The target is a bacterial DUF3368 domain-containing protein: MPNPQVIVNTSPLLYLHQVGYLELLQRLYSQILTPPAVIEELAIGKNQGIDVPNIQAIEWISITLVKSVSLIPAIIDLGQGEAEVLALGLENPDSLLIFDDQLARRIADLYRLKYSGTLGVLVKAKQQGYLSSVAPVIAKLRHQGMWLTDKVVNDVLRLAGE

The starting binder is a nanobody (VHH): QLQLVESGGGLVQAGGSLRLSCTASGFTYLMGWFRQGPGKEREFVASIYSISGIAYYADSVKGRFTISRDNAKNTLYLQMNSLKSEDTAVYYCAARVLPVGRGFTQTQYWGKGTRVTVSS

Predicted starting complex, target first:
Amino acid sequence: MPNPQVIVNTSPLLYLHQVGYLELLQRLYSQILTPPAVIEELAIGKNQGIDVPNIQAIEWISITLVKSVSLIPAIIDLGQGEAEVLALGLENPDSLLIFDDQLARRIADLYRLKYSGTLGVLVKAKQQGYLSSVAPVIAKLRHQGMWLTDKVVNDVLRLAGE
Amino acid sequence: QLQLVESGGGLVQAGGSLRLSCTASGFTYLMGWFRQGPGKEREFVASIYSISGIAYYADSVKGRFTISRDNAKNTLYLQMNSLKSEDTAVYYCAARVLPVGRGFTQTQYWGKGTRVTVSS
Repeated sequence: MPNPQVIVNTSPLLYLHQVGYLELLQRLYSQILTPPAVIEELAIGKNQGIDVPNIQAIEWISITLVKSVSLIPAIIDLGQGEAEVLALGLENPDSLLIFDDQLARRIADLYRLKYSGTLGVLVKAKQQGYLSSVAPVIAKLRHQGMWLTDKVVNDVLRLAGE
Repeated sequence: QLQLVESGGGLVQAGGSLRLSCTASGFTYLMGWFRQGPGKEREFVASIYSISGIAYYADSVKGRFTISRDNAKNTLYLQMNSLKSEDTAVYYCAARVLPVGRGFTQTQYWGKGTRVTVSS
């Protein structure tokens, strides 16, 4: 059976890059997809002086356009990156979507789409032996400005056995 | 408030060409064209990202229409070739800017529209 497609939004790419663990996506999933909206969002961040990954230079990341533009949801408060990731998920229903936005996750639940997030990548990487501990990485993520409640952090640490 | 000013509409025979323009008064991250034909709902035509230049097209216009932008002029273009009677519509320029506090509300701005009539 072919491996399911893994489709990644801006936030996981940005934060994993900033803490030095972007390659965990390759180790876990071999190849990932990302839509054009993510390219644009990273470019805006770069122009604002944010340390962003140069994903167009990364061979295991494929830039993938939504084929049926009508699938892209036009929902108030949904960012364009999340919208295009969801549309790709609808075109590839066995895929895994990786995004952190709560509205996007609620929409994925409505469509029965599978998803994870930045912290889920870290937990999975520890479970596969690619990462020895998630706690110090989570601390770096918070320092870099990722907004995480103490409840979410504690839940993730329990999942990781820490 | 972002202002969008369209131009370039007119009457053209089937098989002909037109080029629409839309000038924005400020920064946009996504611009596009929508159209509304007689008795129809407004429909997506094409969009383009400002920095990457990556574009999307409705299936009905792929291969015939080309969207582009000139960032120095804040101007969006739609080159329409091989026009058909079903392309007759009012064409609206649209643009999105990111709100303060990313992830809350995206504001979509609209031009007043420019009429395209394709005669057979």

Residues are numbered sequentially along each chain, not by an antibody convention. Every structure and outcome here is computed, with no measured affinity behind it.

The site is largely helical. Target residues P36, A37, A43 and I44 offer nonpolar surface around the acidic E40, with the polar Q80 and E84 and the hydrophobic L65, V66 and V69 nearby. The binder meets them mainly with Y49 through Y56, in and around its second hypervariable loop, CDR2. Each round makes one mutation in the running best, initially the starting design.

Round 1 tests Y49W, which is predicted to weaken binding greatly. Binder Y49 rests against target P36, A37, E40 and Q80 and hydrogen-bonds to E84. With tryptophan, no reliable binding arrangement emerges. The larger double ring probably does not fit this space, and tyrosine stays.

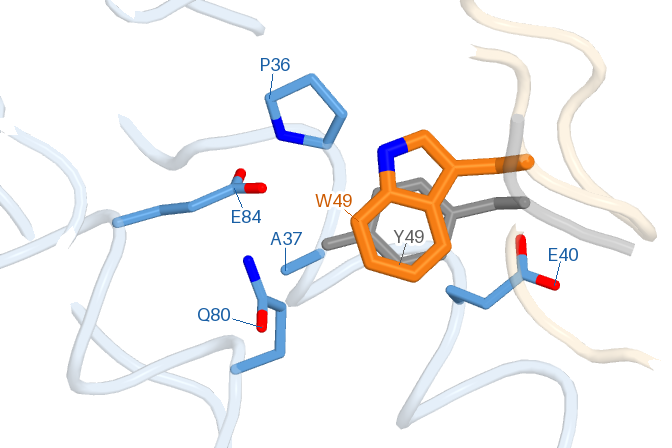
Y49W is shown with the old side chain in gray, the new one in orange, and target P36, A37, E40, Q80 and E84 in blue. Here and below, any dashes link polar atoms that lie close in one sampled model; the text follows the consensus of the predictions, so the two can differ.

For the S52M variant of round 2, predicted affinity falls relative to the running best. Binder S52 hydrogen-bonds to target E40 through both backbone and hydroxyl, whereas the methionine variant cannot be placed with confidence. Lost hydrogen bonding, added bulk or both may be responsible. Serine is retained.

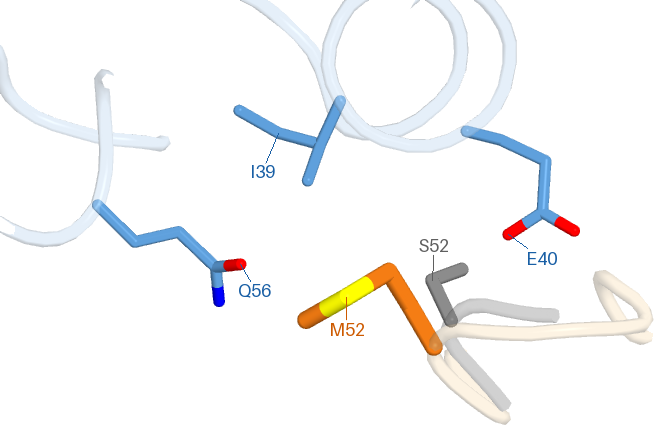
S52M is shown with target I39, E40 and Q56.

In round 3, the modeled complex suggests that Y49F leaves binding about unchanged. Phenylalanine keeps the ring's contacts with target P36, A37, E40 and Q80 but gives up the hydrogen bond to E84. Binder S50 also loses its side-chain bond to target E40, and binder I54 its contact with target L65. The ring thus seems to matter more than its hydroxyl. With no gain, the mutation is set aside.

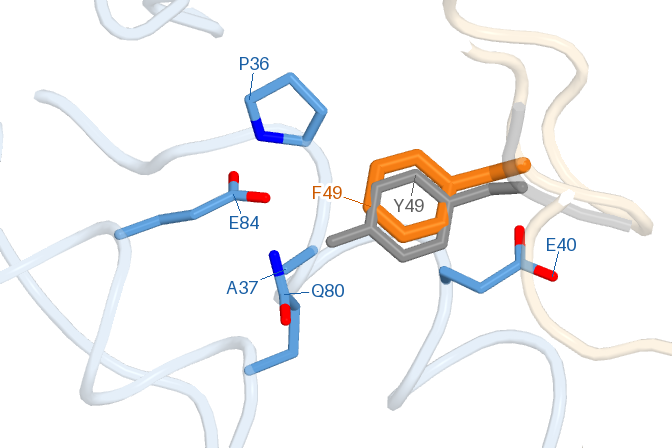
Y49F is shown among target P36, A37, E40, Q80 and E84.

Against the running best, the Y56I variant of round 4 loses heavily on predicted affinity. Binder Y56 lies against target P36, L65, V66, V69 and E84, hydrogen-bonding to E84 and the V66 backbone. The variant has no dependable docking position. Isoleucine is hydrophobic but lacks tyrosine's reach, flat ring and hydroxyl, any of which may be needed. Y56 remains.

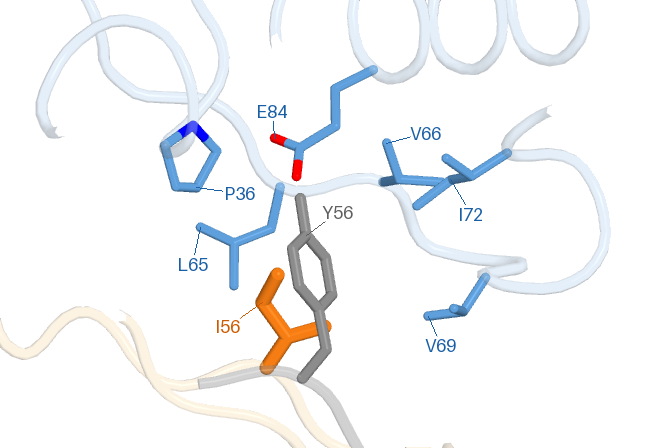
Y56I is shown with target P36, L65, V66, V69, I72 and E84.

In round 5, the I51R variant's modeled engagement with the target fades sharply. Binder I51 covers target E40, A43 and I44 while its backbone bonds to E40. With arginine, the placement of the binder becomes uncertain. A long, charged side chain is presumably a poor match for this mostly nonpolar patch, even beside a glutamate. The mutation is dropped.

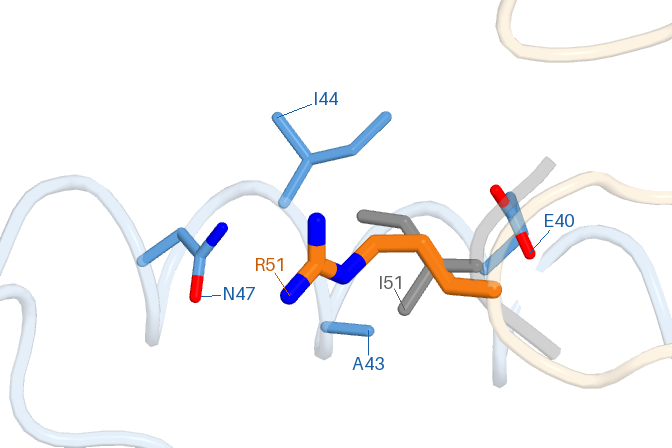
I51R is shown beside target E40, A43, I44 and N47.

Round 6 brings S52R, and the binder's predicted hold on the target is much looser. Arginine could in principle pair with target E40, but no convincing complex replaces the one in which serine hydrogen-bonds to it. Together with S52M, this suggests that the position needs a small hydrogen-bond donor, for which an opposite charge is no substitute. The starting design stands.

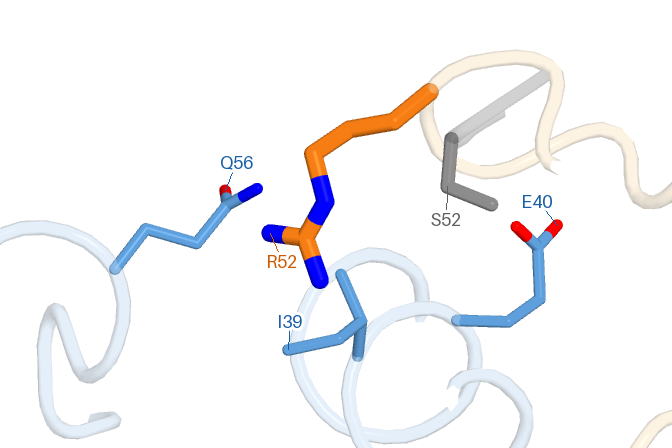
S52R, laid onto the earlier design's pose, is shown with target I39, E40 and Q56.

Y49N, in round 7, is expected to weaken binding severely. Asparagine can form hydrogen bonds, but it is probably too short and polar to replace the ring against target P36, A37, E40 and Q80. Its own contacts cannot be assigned reliably, and tyrosine is kept.

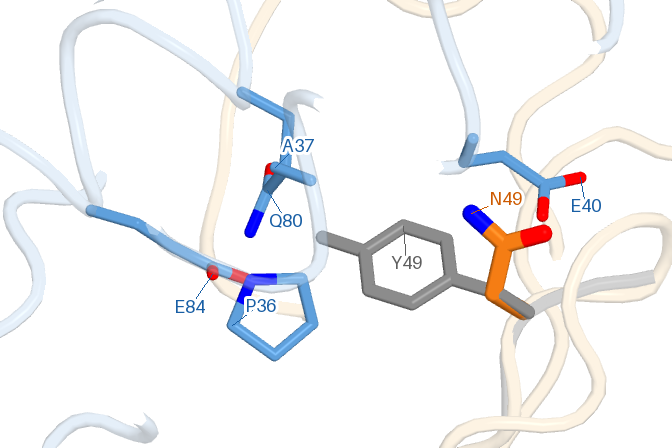
Y49N, superimposed on the earlier design's pose, is shown with target P36, A37, E40, Q80 and E84.

For the Y29M variant of round 8, predicted affinity rises. In CDR1, binder Y29 touches only target I44, while methionine also reaches E40, E41 and Q80. Binder F27 gains contact with target I44, and binder Y49 adds a hydrogen bond to target Q80 and packing against E84, although the binder's S50 side chain loses its bond to target E40. A flexible chain may follow this surface better than a rigid ring. Y29M is carried forward.

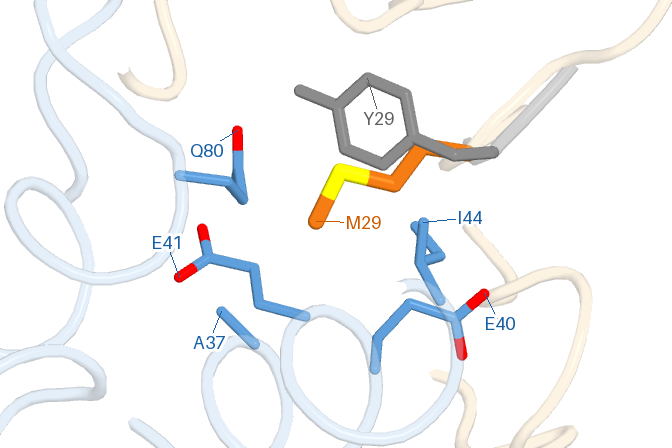
Y29M is shown with target A37, E40, E41, I44 and Q80.

In round 9, the modeled complex suggests that T105A makes little difference to binding. At this CDR3 position, alanine touches target D77 as threonine does, while binder Y56 loses contact with target P36. Threonine's hydroxyl and branching appear to offer little net benefit. The running best is unchanged.

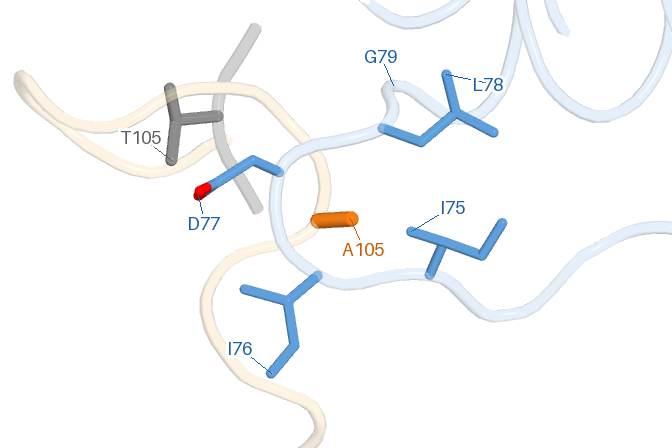
T105A is shown near target I75, I76, D77, L78 and G79, with the old binder laid onto the new pose.

Against the running best, the T105S variant of round 10 wins on predicted affinity. Serine leaves target D77 and finds no lasting partner. Elsewhere, binder R96 gains a hydrogen bond to the target L78 backbone and packing against Q80, and binder L98 reaches target E41. Binder M29 loses that same E41, and Y49 gives up its gains from round 8. The benefit may come from CDR3 settling differently, though the contacts do not explain why serine helps and alanine does not. T105S joins Y29M.

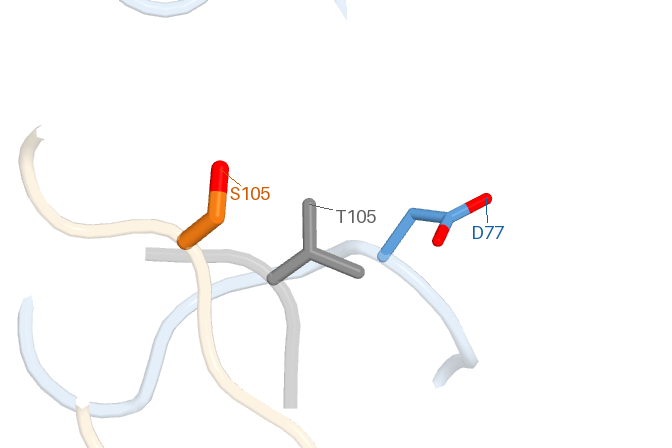
T105S is shown with target D77.

In round 11, the L98D variant's engagement with the target is predicted to fade. Binder L98, in CDR3, lies against target E41 and I44, but aspartate makes no persistent contact. Binder R96, V100 and F104 also lose packing against target Q80, Q48 and L14, respectively, while binder M29 regains target E41 and binder Y49 its bond to target Q80. Lost nonpolar surface and repulsion from E41 are both plausible causes. Leucine stays.

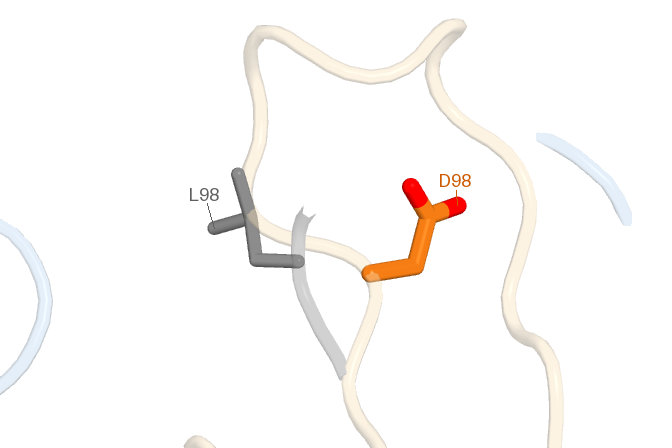
L98D is shown with the old binder laid onto the new pose and no target residue near enough to draw.

Round 12 introduces S50H, and the computed hold on the target is looser. Either residue bonds to target E40 through its backbone, so the local contact does not explain the decline. Farther away, binder L98 parts from target E41 and binder V100 from target Q48, hinting that extra bulk in CDR2 disturbs the seating of CDR3. The mutation is not kept.

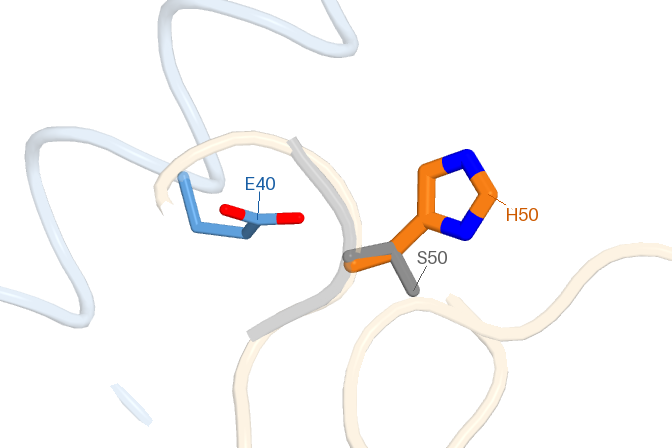
S50H is shown with target E40.

Y49H, in round 13, is predicted to weaken binding greatly. Tyrosine's contacts with target P36, A37, E40, Q80 and E84 give way to a complex too uncertain to interpret. Histidine is aromatic but smaller and more polar than phenylalanine, so aromaticity alone appears insufficient. Y49 remains.

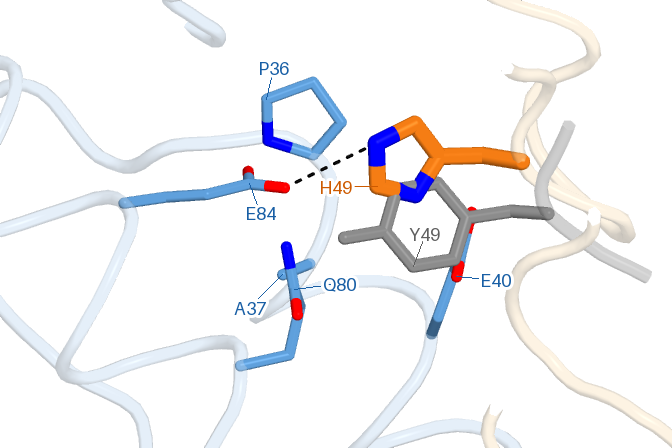
Y49H is shown with target P36, A37, E40, Q80 and E84.

For the Y49L variant of round 14, predicted affinity falls. Leucine still touches target P36 and E40 but loses A37, Q80 and the bond to E84. Binder I51 also slips from target I44, and binder Y56 loses its packing and hydrogen bond with target V66. Hydrophobic bulk seems to do part of the job, with a flat six-membered ring needed for the rest. Tyrosine is again retained.

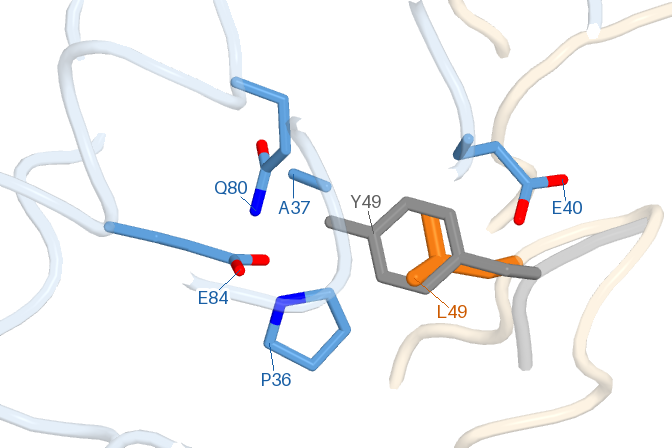
Y49L is shown among target P36, A37, E40, Q80 and E84.

In round 15, the modeled complex suggests that P99D tightens binding. Binder P99, in CDR3, only grazes target Q48, and aspartate has no stable contact at all. Its neighbor V100, however, gains target I44 and I50, while binder F104 loses target T10. Removing proline's backbone constraint may let the loop bring V100 onto nonpolar surface, although an effect of the new charge cannot be excluded. P99D is carried forward.

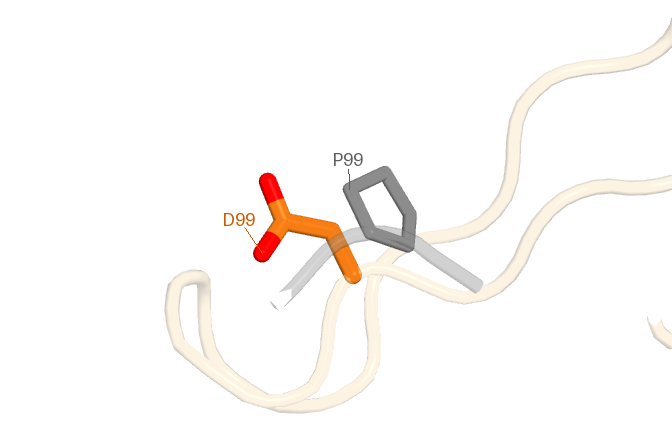
P99D is shown with no target residue close enough to draw.

The best design overall combines Y29M, T105S and P99D: QLQLVESGGGLVQAGGSLRLSCTASGFTMLMGWFRQGPGKEREFVASIYSISGIAYYADSVKGRFTISRDNAKNTLYLQMNSLKSEDTAVYYCAARVLDVGRGFSQTQYWGKGTRVTVSS

It is predicted to bind far better than the starting design, and its interface is modeled with confidence.

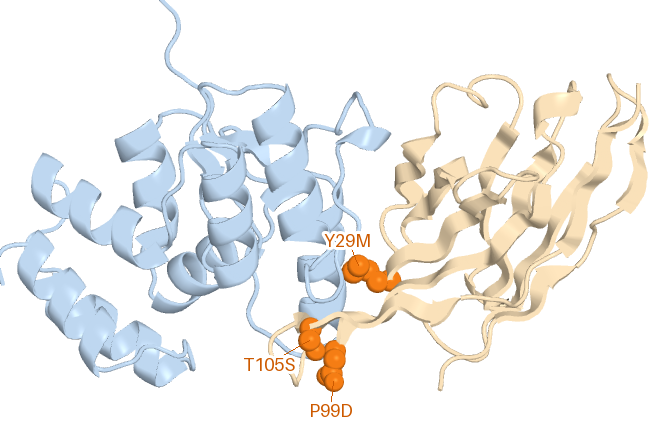
The whole final complex shows the target in pale blue and the binder in pale orange, with the side chains changed by Y29M, T105S and P99D as orange spheres.

For this target, the predictions favor a closely fitted CDR2 around target E40, which accepts hydrogen bonds from the backbone of binder residues 50 to 52 and from the S52 hydroxyl. They prefer small serines at 50 and 52, with nonpolar isoleucine at 51 covering target A43 and I44. Binder position 49 calls for tyrosine or phenylalanine against target P36 and A37, and position 56 for a tyrosine that reaches target V66 and E84.

Around this core, they favor nonpolar side chains gathered on target I44: flexible methionine at binder position 29, leucine at 98 and, in the modeled interface, F27 and V100. Binder R96 and Q106, though never varied, supply hydrogen bonds around target E41, L78 and Q80. Aspartate at 99 and serine at 105 are favored without steady contacts of their own, probably through their effect on CDR3. The changes to avoid are bulk at 50 or 52, arginine at 51, aspartate at 98, a short aliphatic residue at 56, and an oversized, more polar or nonaromatic replacement for the ring at 49.